# Fitting an antibody to an AbiEi antitoxin

How can antibody loops grip a surface that mixes positive charges, small hydroxyl groups and nonpolar side chains? Each prefers a different partner, and burying a polar group without one costs energy. The target posing this problem is a transcriptional regulator, the AbiEi antitoxin.

Target sequence: MKLNKNEEWIISYLKGKDYVSPSVIGKTHSQAFGFSETHHSSWASPICLRLVKKGLLLRNDKGHYKLNEI

Starting antibody Fv: VH: EVQLVESGGGLVQPGGSLRLSCAASGFTSSDAVMHWVRQAPGKGLEWVASINPVDGDTSYADSVKGRFTISADTSKNTAYLQMNSLRAEDTAVYYCARMPSLDDEDDDSYLTMAYWGQGTLVTVSS VL: DIQMTQSPSSLSASVGDRVTITCRASQSIDDALAWYQQKPGKAPKLLIYSADKLQSGVPSRFSGSRSGTDFTLTISSLQPEDFATYYCQQNFYPPYTFGQGTKVEIK

The predicted pose of the binder on its target:
Amino acid sequence: MKLNKNEEWIISYLKGKDYVSPSVIGKTHSQAFGFSETHHSSWASPICLRLVKKGLLLRNDKGHYKLNEI
Amino acid sequence: EVQLVESGGGLVQPGGSLRLSCAASGFTSSDAVMHWVRQAPGKGLEWVASINPVDGDTSYADSVKGRFTISADTSKNTAYLQMNSLRAEDTAVYYCARMPSLDDEDDDSYLTMAYWGQGTLVTVSS
Amino acid sequence: DIQMTQSPSSLSASVGDRVTITCRASQSIDDALAWYQQKPGKAPKLLIYSADKLQSGVPSRFSGSRSGTDFTLTISSLQPEDFATYYCQQNFYPPYTFGQGTKVEIK
């Protein structure tokens, strides 16, 4: 399965973590790449939902994400 | 059967305010990111704002920051755009648009504006 | 901000012609590019997502390709219903900027 760079970064970021909010995911990404500091779940959530659909992430009832580890 | 319907457009003087609504129907979930995109007469498309209705997170184009506020009411499947301190250059057709959600469809058009309303005209004129 | 520079701004072609439209990103956006078609008085319609993937229900004469930060929309055999304005948009990171548009006119 081929992943784009945003998807790869999110998967790498989530390694070894419990559920993380899409706001934290987005803020951490913007800090790492030097983008503007705003809340970023509107960027992160669609990407994370796609990764859930691919079976690579899990989503809990708060809309937070973690890796789907076997 | 899915539909987005914008309303609230009209004529307003510079410095005035308007509130646009985007009512969504036929979608199985209310958690998809919603957007406003505008098009000035005879011009191209300009992204204006986005909201994640799950946590209320927003982002704005620099041209509208501090003047426009996007919001959502998930119980009504409706997004809003509050436009304050309007200027002549805000004159445009305002479209709402929606990204796919987990439950909406099976195609891979995620991260795009797959669904659009028909637009509502805002005219800002003396 | 990521700027999308689209060219040409307009073109005229005959039914059956191969048409290409290009879009260049001001920085790397990976494959996070969509193409939209807009007919007069109508909302935009998604054609291509992820640079080269065809949206469901879109005719196979439409295709997209990427070379680095250069993206191309191709219509392999122009039809009368393809008379429209076409926009690229990056969805890599906000602001989700559009190209300026390309108006396709039939000769």
């Amino acid at each position: 399965m081929k992943l784009n760079k945003n998807e790869e970064w999110i998967i790498s970021y989530l390694k070894g973590k419990d559920y993380v909010s899409p706001s934290v995911i987005g803020k951490t990404h913007s800090q790492a790449f030097g983008f503007s500091e705003t809340h970023h779940s509107s960027w992160a959530s669609p990407i994370c939902l796609r990764l859930v659909k691919k079976g690579l992430l899990l989503r809990n009832d708060k809309g937070h994400y973690k890796l789907n580890e076997i | 059967e899915v539909q987005l319907v914008e309303s609230g457009g009209g004529l307003v003087q510079p410095g005035g305010s308007l509130r646009l609504s985007c009512a969504a129907s036929g979608f199985t979930s209310s958690d998809a990111v919603m957007h406003w995109v505008r098009q000035a007469p005879g011009k191209g498309l300009e992204w204006v704002a986005s909201i994640n209705p799950v946590d209320g997170d927003t982002s704005y184009a620099d041209s509208v920051k501090g003047r426009f506020t996007i919001s959502a009411d998930t119980s009504k499947n409706t997004a809003y755009l509050q436009m304050n301190s309007l200027r002549a250059e805000d004159t445009a057709v305002y479209y709402c648009a929606r990204m796919p959600s987990l439950d909406d469809e099976d195609d891979d058009s995620y991260l795009t504006m797959a669904y659009w309303g028909q637009g509502t005209l805002v005219t800002v004129s003396s | 901000d990521i700027q999308m520079t689209q060219s040409p701004s307009s073109l005229s072609a005959s039914v059956g012609d191969r048409v290409t439209i290009t879009c260049r990103a001001s920085q790397s956006i990976d494959d996070a590019l969509a193409w939209y078609q807009q007919k007069p008085g109508k909302a935009p319609k998604l054609l291509i997502y992820s640079a080269d993937k065809l949206q469901s229900g879109v005719p196979s004469r439409f295709s997209g390709s990427r070379s680095g930060t250069d993206f191309t929309l191709t219509i392999s055999s122009l039809q009368p219903e393809d008379f429209a304005t076409y926009y690229c948009q990056q969805n890599f990171y906000p602001p989700y900027t559009f190209g300026q548009g390309t108006k396709v006119e039939i000769k």

All structures and binding effects here are computed, not measured. Numbering runs sequentially along each chain. Binder residues are marked VH or VL, and unmarked residues are the target's. Each variant is built from and compared with the baseline, the best design so far.

## The heavy-chain loops

VH Asp57 hydrogen-bonds to the backbone of His40, Ser41 and Ser42, while VH Asp106 grazes Lys53. Should we expect VH D57Y with D106G to improve the binder? No, expect a steep decline. No reliable pose emerges. Losing a compact hydrogen-bond acceptor may hurt, but so may the more flexible glycine.

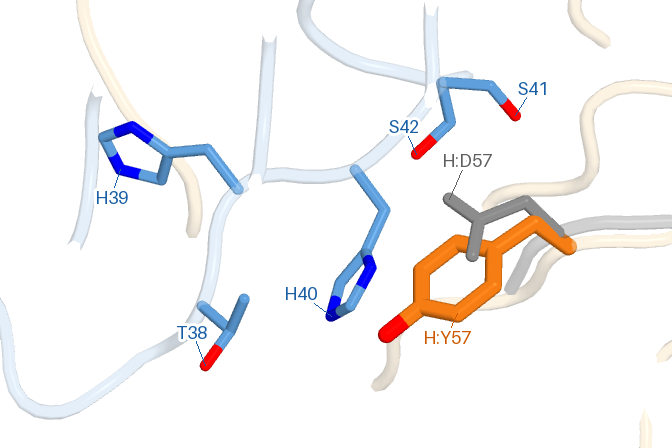
VH D57Y near His40, Ser41 and Ser42, with the old side chain gray, the new one orange and target residues blue. Dashes in these pictures mark polar contacts in a single prediction; some don't hold up in repeat predictions, and the text doesn't count them.

VH Asp55 hydrogen-bonds to Ser41, and VH Glu105 brushes Lys53. Would VH D55N with E105Y bind less well than the baseline? No, it is predicted to bind better, and becomes the baseline. The pose shifts: VH Asn55 bonds to Ser45 and the VH Tyr105 backbone to Arg50. VH Trp47 reaches His39 and VH Val54 meets Leu49, perhaps offsetting the lost salt bridge between VH Asp31 and Arg59. Either edit could be responsible.

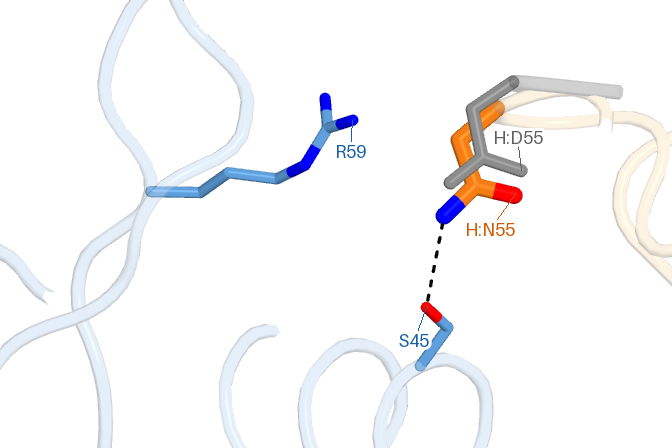
VH D55N with Ser45 and Arg59, the two designs superimposed.

VH Asp57 now bonds to Ser41 and Ser45, the VH Asp107 backbone bonds to Arg50, and VH Leu111 rests on Pro46. How do VH D57S, D107E and L111I together change binding? They erode predicted binding severely, leaving no dependable pose. Serine may be too short to bridge both target hydroxyls, though the edits cannot be separated.

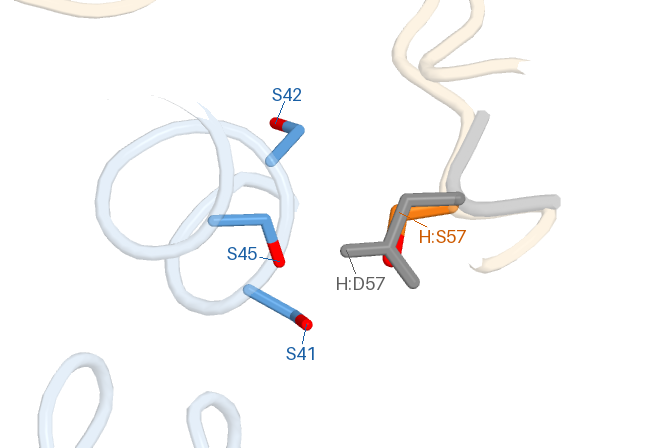
VH D57S overlaid near Ser41, Ser42 and Ser45.

Another variant combines VH D57N, at that same serine pair, with VH L102I and VL Y96N. VH Leu102 lies against Leu49 and Lys53 and bonds to Arg50 through its backbone; VL Tyr96 skims Ser42. Is this better or worse to order? Much worse by prediction, with no settled pose. Asparagine keeps aspartate's shape, so charge may matter, if that edit is the cause.

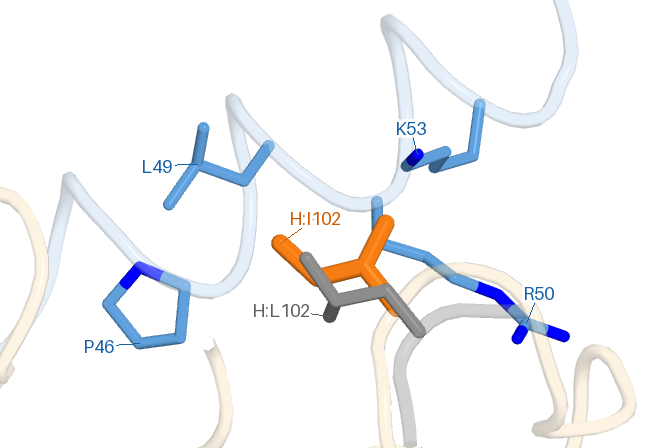
VH L102I overlaid near Pro46, Leu49, Arg50 and Lys53.

## Around Ser45, Trp43 and the helix terminus

VH Asn55 bonds to Ser45, and VL Pro94 sits against His39 and Trp43. Should VH N55R with VL P94L improve matters? No, expect a large decline. The model cannot place the binder reliably. Arginine may crowd the site, or leucine may loosen a loop shaped by proline.

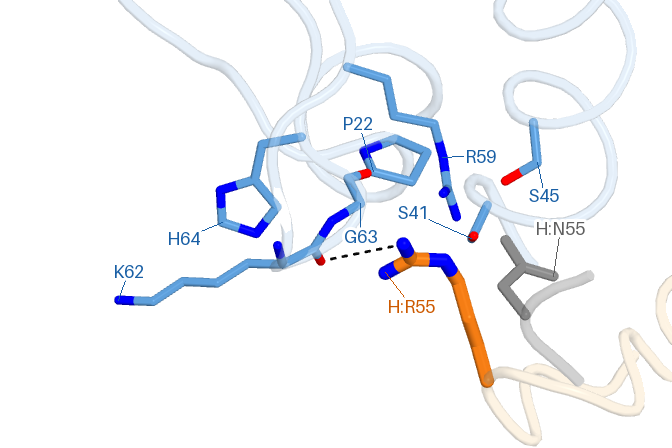
VH N55R near Ser41, Ser45 and Arg59.

VH Tyr110 bonds to Glu7 and leans on Arg50. Would VH Y110Q, paired with VL P94L beside His39 and Trp43, bind less well? Yes, far less well in the prediction, which yields no trustworthy pose. Both edits remove rings that supply contact surface. VL P94L is a recurring suspect, but has not been tested alone.

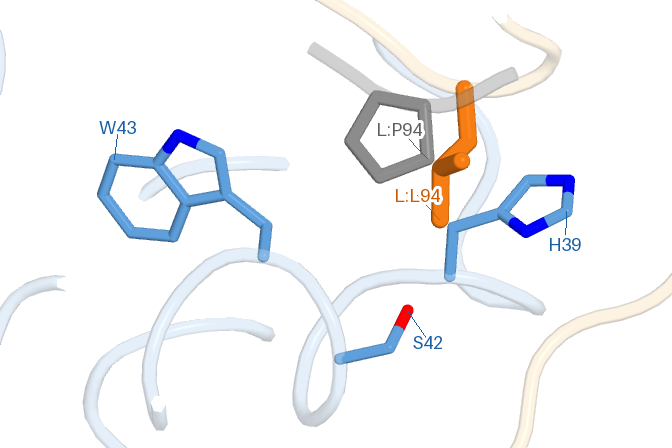
VL P94L overlaid near His39, Ser42 and Trp43.

## The Pro46 to Lys54 helix and His39

VH Met99 has no steady target contact, VH Leu102 meets Leu49, Arg50 and Lys53, and VH Leu111 covers Pro46. What do VH M99D, L102I and L111I do together? They boost predicted binding, and all are carried forward. VH Ile102 lies on Arg50 and Lys53, and VH Ile111 spans Pro46 and Arg50. Elsewhere, VH Ser59 reaches His39 and VH Asp108 reaches Leu3.

Branched side chains may fit this helix well, although VH Asp99, still without a steady contact, could act indirectly. Both isoleucines appeared in earlier losing variants, which strengthens suspicion of the accompanying VH Asp57 edits.

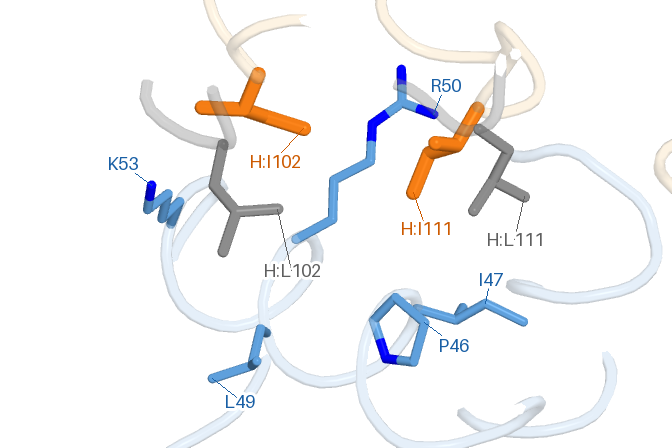
VH L102I and L111I near Pro46, Leu49, Arg50 and Lys53.

VH Ser59 touches His39 and bonds to Ser42, while VH Ile111 spans Pro46 and Arg50. Is VH S59T with I111Y a better or worse choice? Worse; predicted binding drops. VH Thr59 bonds to His39 instead and rests on Ser42. VH Tyr111 keeps Arg50 but loses Pro46, suggesting that the ring fits poorly, though threonine may share the blame.

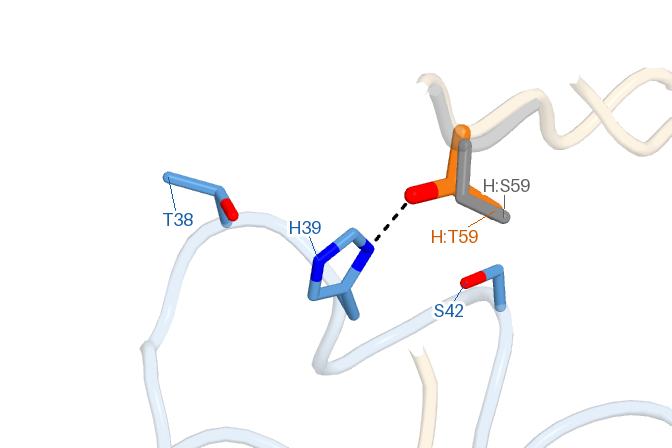
VH S59T near Thr38, His39 and Ser42.

VH Tyr105 now only grazes Arg50. Should we expect VH Y105F to help? Yes, improvement is expected, and this becomes the baseline. VH Phe105 settles against Arg50, Lys53 and Lys54. VH Ile102 gains Leu49, VH Asp103 meets Lys53, and VH Ser109 bonds to Arg50. Removing the hydroxyl alone is enough, probably because the plain ring nestles more easily along the basic residues' hydrocarbon stems.

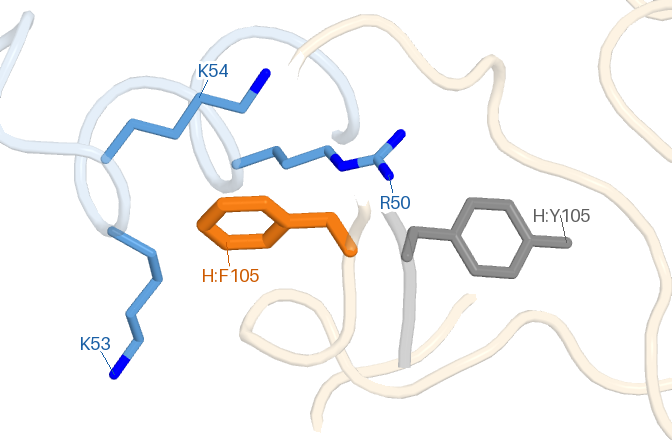
VH Y105F near Arg50, Lys53 and Lys54.

## The N-terminal segment and aromatic patch

VH Tyr110 now lies against Asn4 and Asn6 and bonds to the Lys5 backbone. VL Tyr93 contacts His29, Phe35, His39 and Trp43 and bonds to the Ser36 backbone. Would VH Y110F with VL Y93K bind less well? Yes, predicted binding is far weaker. In a different pose, VH Phe110 meets Ser45, Pro46 and Leu49, while VL Lys93 merely brushes Arg59. Losing either tyrosine's anchoring contacts could explain the move.

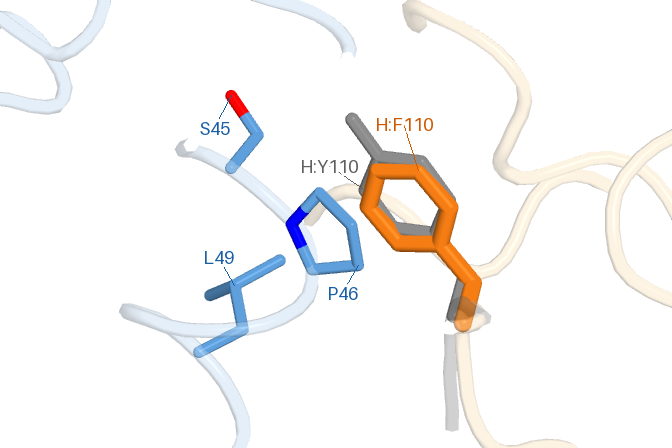
VH Y110F near Ser45, Pro46 and Leu49, the two designs superimposed.

How does VH Y110P alone, replacing the ring beside Asn4, Lys5 and Asn6, change binding? It sharply erodes predicted binding, and no convincing pose remains. This position evidently matters: proline removes the aromatic side chain and may also distort the loop.

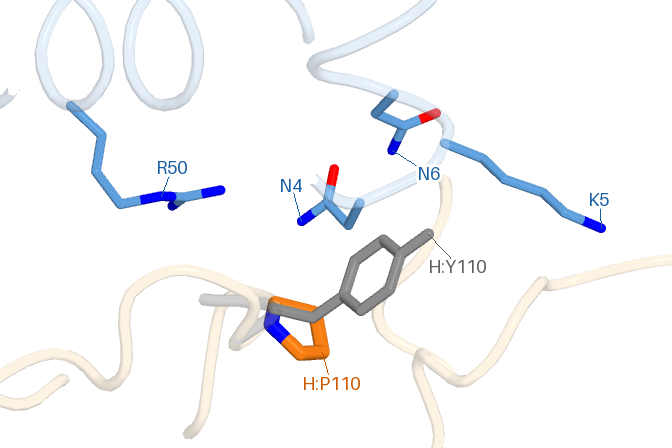
VH Y110P near Asn4, Lys5, Asn6 and Arg50.

VH Ile111 covers Pro46 and Arg50, and VL Asp30 touches Lys5 and bonds to its backbone. Is VH I111D with VL D30E better or worse to order? Far worse in the model, which finds no reliable pose. A charge against Pro46 is probably costly despite the nearby arginine, and glutamate may overshoot the Lys5 backbone.

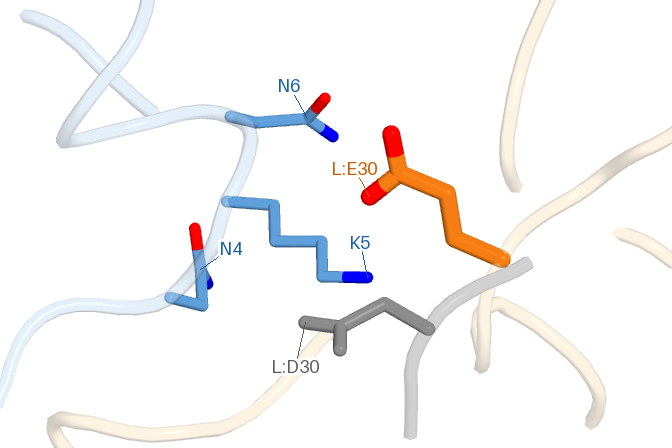
VL D30E near Asn4, Lys5 and Asn6.

## The serine pair and light-chain rings

VH Asp57 bridges Ser41 and Ser45, and VL Tyr93 occupies the aromatic patch around Phe35 and Trp43. Should VH D57H with VL Y93L improve the binder? No, expect a steep decline, with no credible pose. Histidine lacks the carboxylate, and leucine lacks both ring and hydroxyl; either loss might suffice.

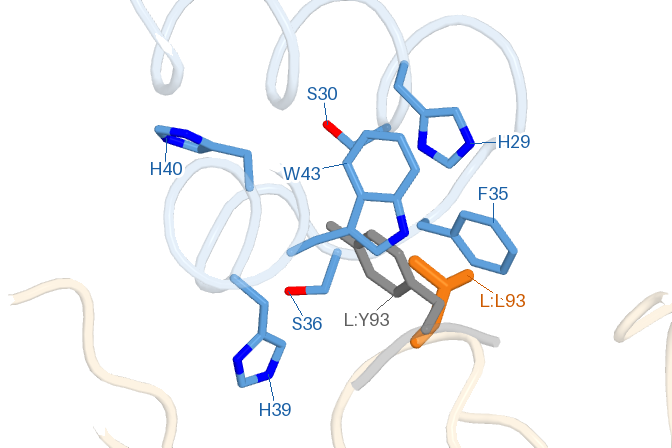
VL Y93L overlaid near His29, Phe35, Ser36, His39 and Trp43.

VH Asn52 lightly touches Ser45, Pro46 and Leu49. Would VH N52R, together with VH D57H at the serine pair, bind less well? Yes, much less well by prediction, and the placement is uncertain. Both edits add bulk around small target residues, which may obstruct docking.

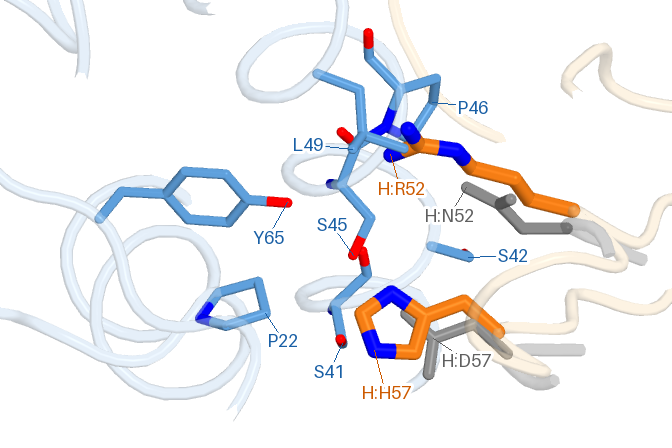
VH D57H and N52R overlaid near Ser41, Ser45, Pro46 and Leu49.

VH Ile102 touches Leu49 and Lys53. VL Phe92 rests on Asn6 and Phe35, its backbone bonding to Asn6 and Trp43, and VL Tyr93 fills the aromatic patch. How does VH I102V with VL F92Y and Y93F change binding? It weakens predicted binding. VL Tyr92 preserves the old contacts, but VH Val102 trades Leu49 for Arg50, and VL Phe93 loses His39 and the Ser36 bond. The missing hydroxyl and shorter side chain are both plausible causes.

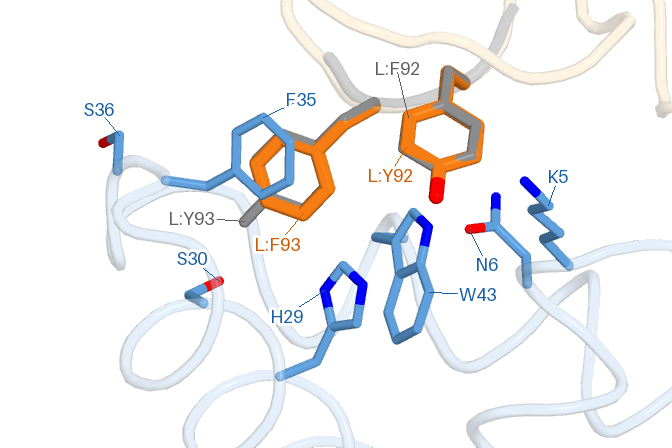
VL Y93F and F92Y near Asn6, His29, Phe35, Ser36 and Trp43.

## What this surface wants

The best design carries VH D55N, M99D, L102I, E105F (by way of tyrosine) and L111I. It is predicted to bind far better than the start, with a confidently modelled interface.

Final sequence: VH: EVQLVESGGGLVQPGGSLRLSCAASGFTSSDAVMHWVRQAPGKGLEWVASINPVNGDTSYADSVKGRFTISADTSKNTAYLQMNSLRAEDTAVYYCARDPSIDDFDDDSYITMAYWGQGTLVTVSS VL: DIQMTQSPSSLSASVGDRVTITCRASQSIDDALAWYQQKPGKAPKLLIYSADKLQSGVPSRFSGSRSGTDFTLTISSLQPEDFATYYCQQNFYPPYTFGQGTKVEIK

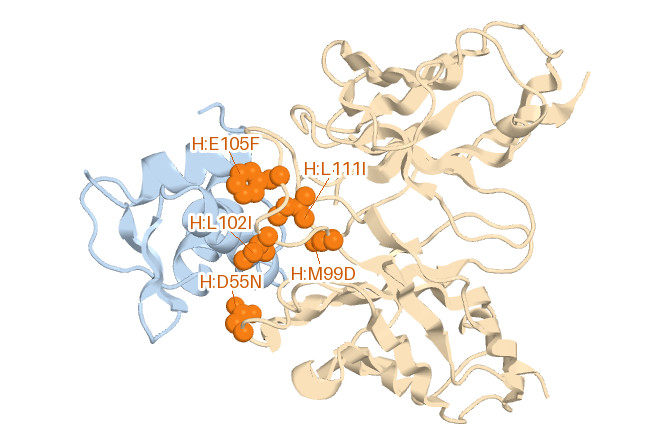
The final complex, with the target pale blue, the binder pale orange and side chains that differ from the start as orange spheres.

The predictions favor nonpolar cover along the helix from Pro46 to Lys54: phenylalanine at VH 105 and isoleucine at VH 102 and 111. Around Ser41, Ser45 and His39, they favor compact polar groups, namely VH Asn55, Asp57 and Ser59. Every variant replacing VH Asp57 fares far worse, though each carries other edits.

They also favor keeping VH Tyr110 and VL Asp30 at the N-terminal segment, and VL Phe92, Tyr93 and Pro94 around Phe35 and Trp43. Avoid proline at VH 110 and, on the weaker evidence of combined edits, bulk near the serines, charge against Pro46 and removal of the hydroxyl from either anchoring tyrosine.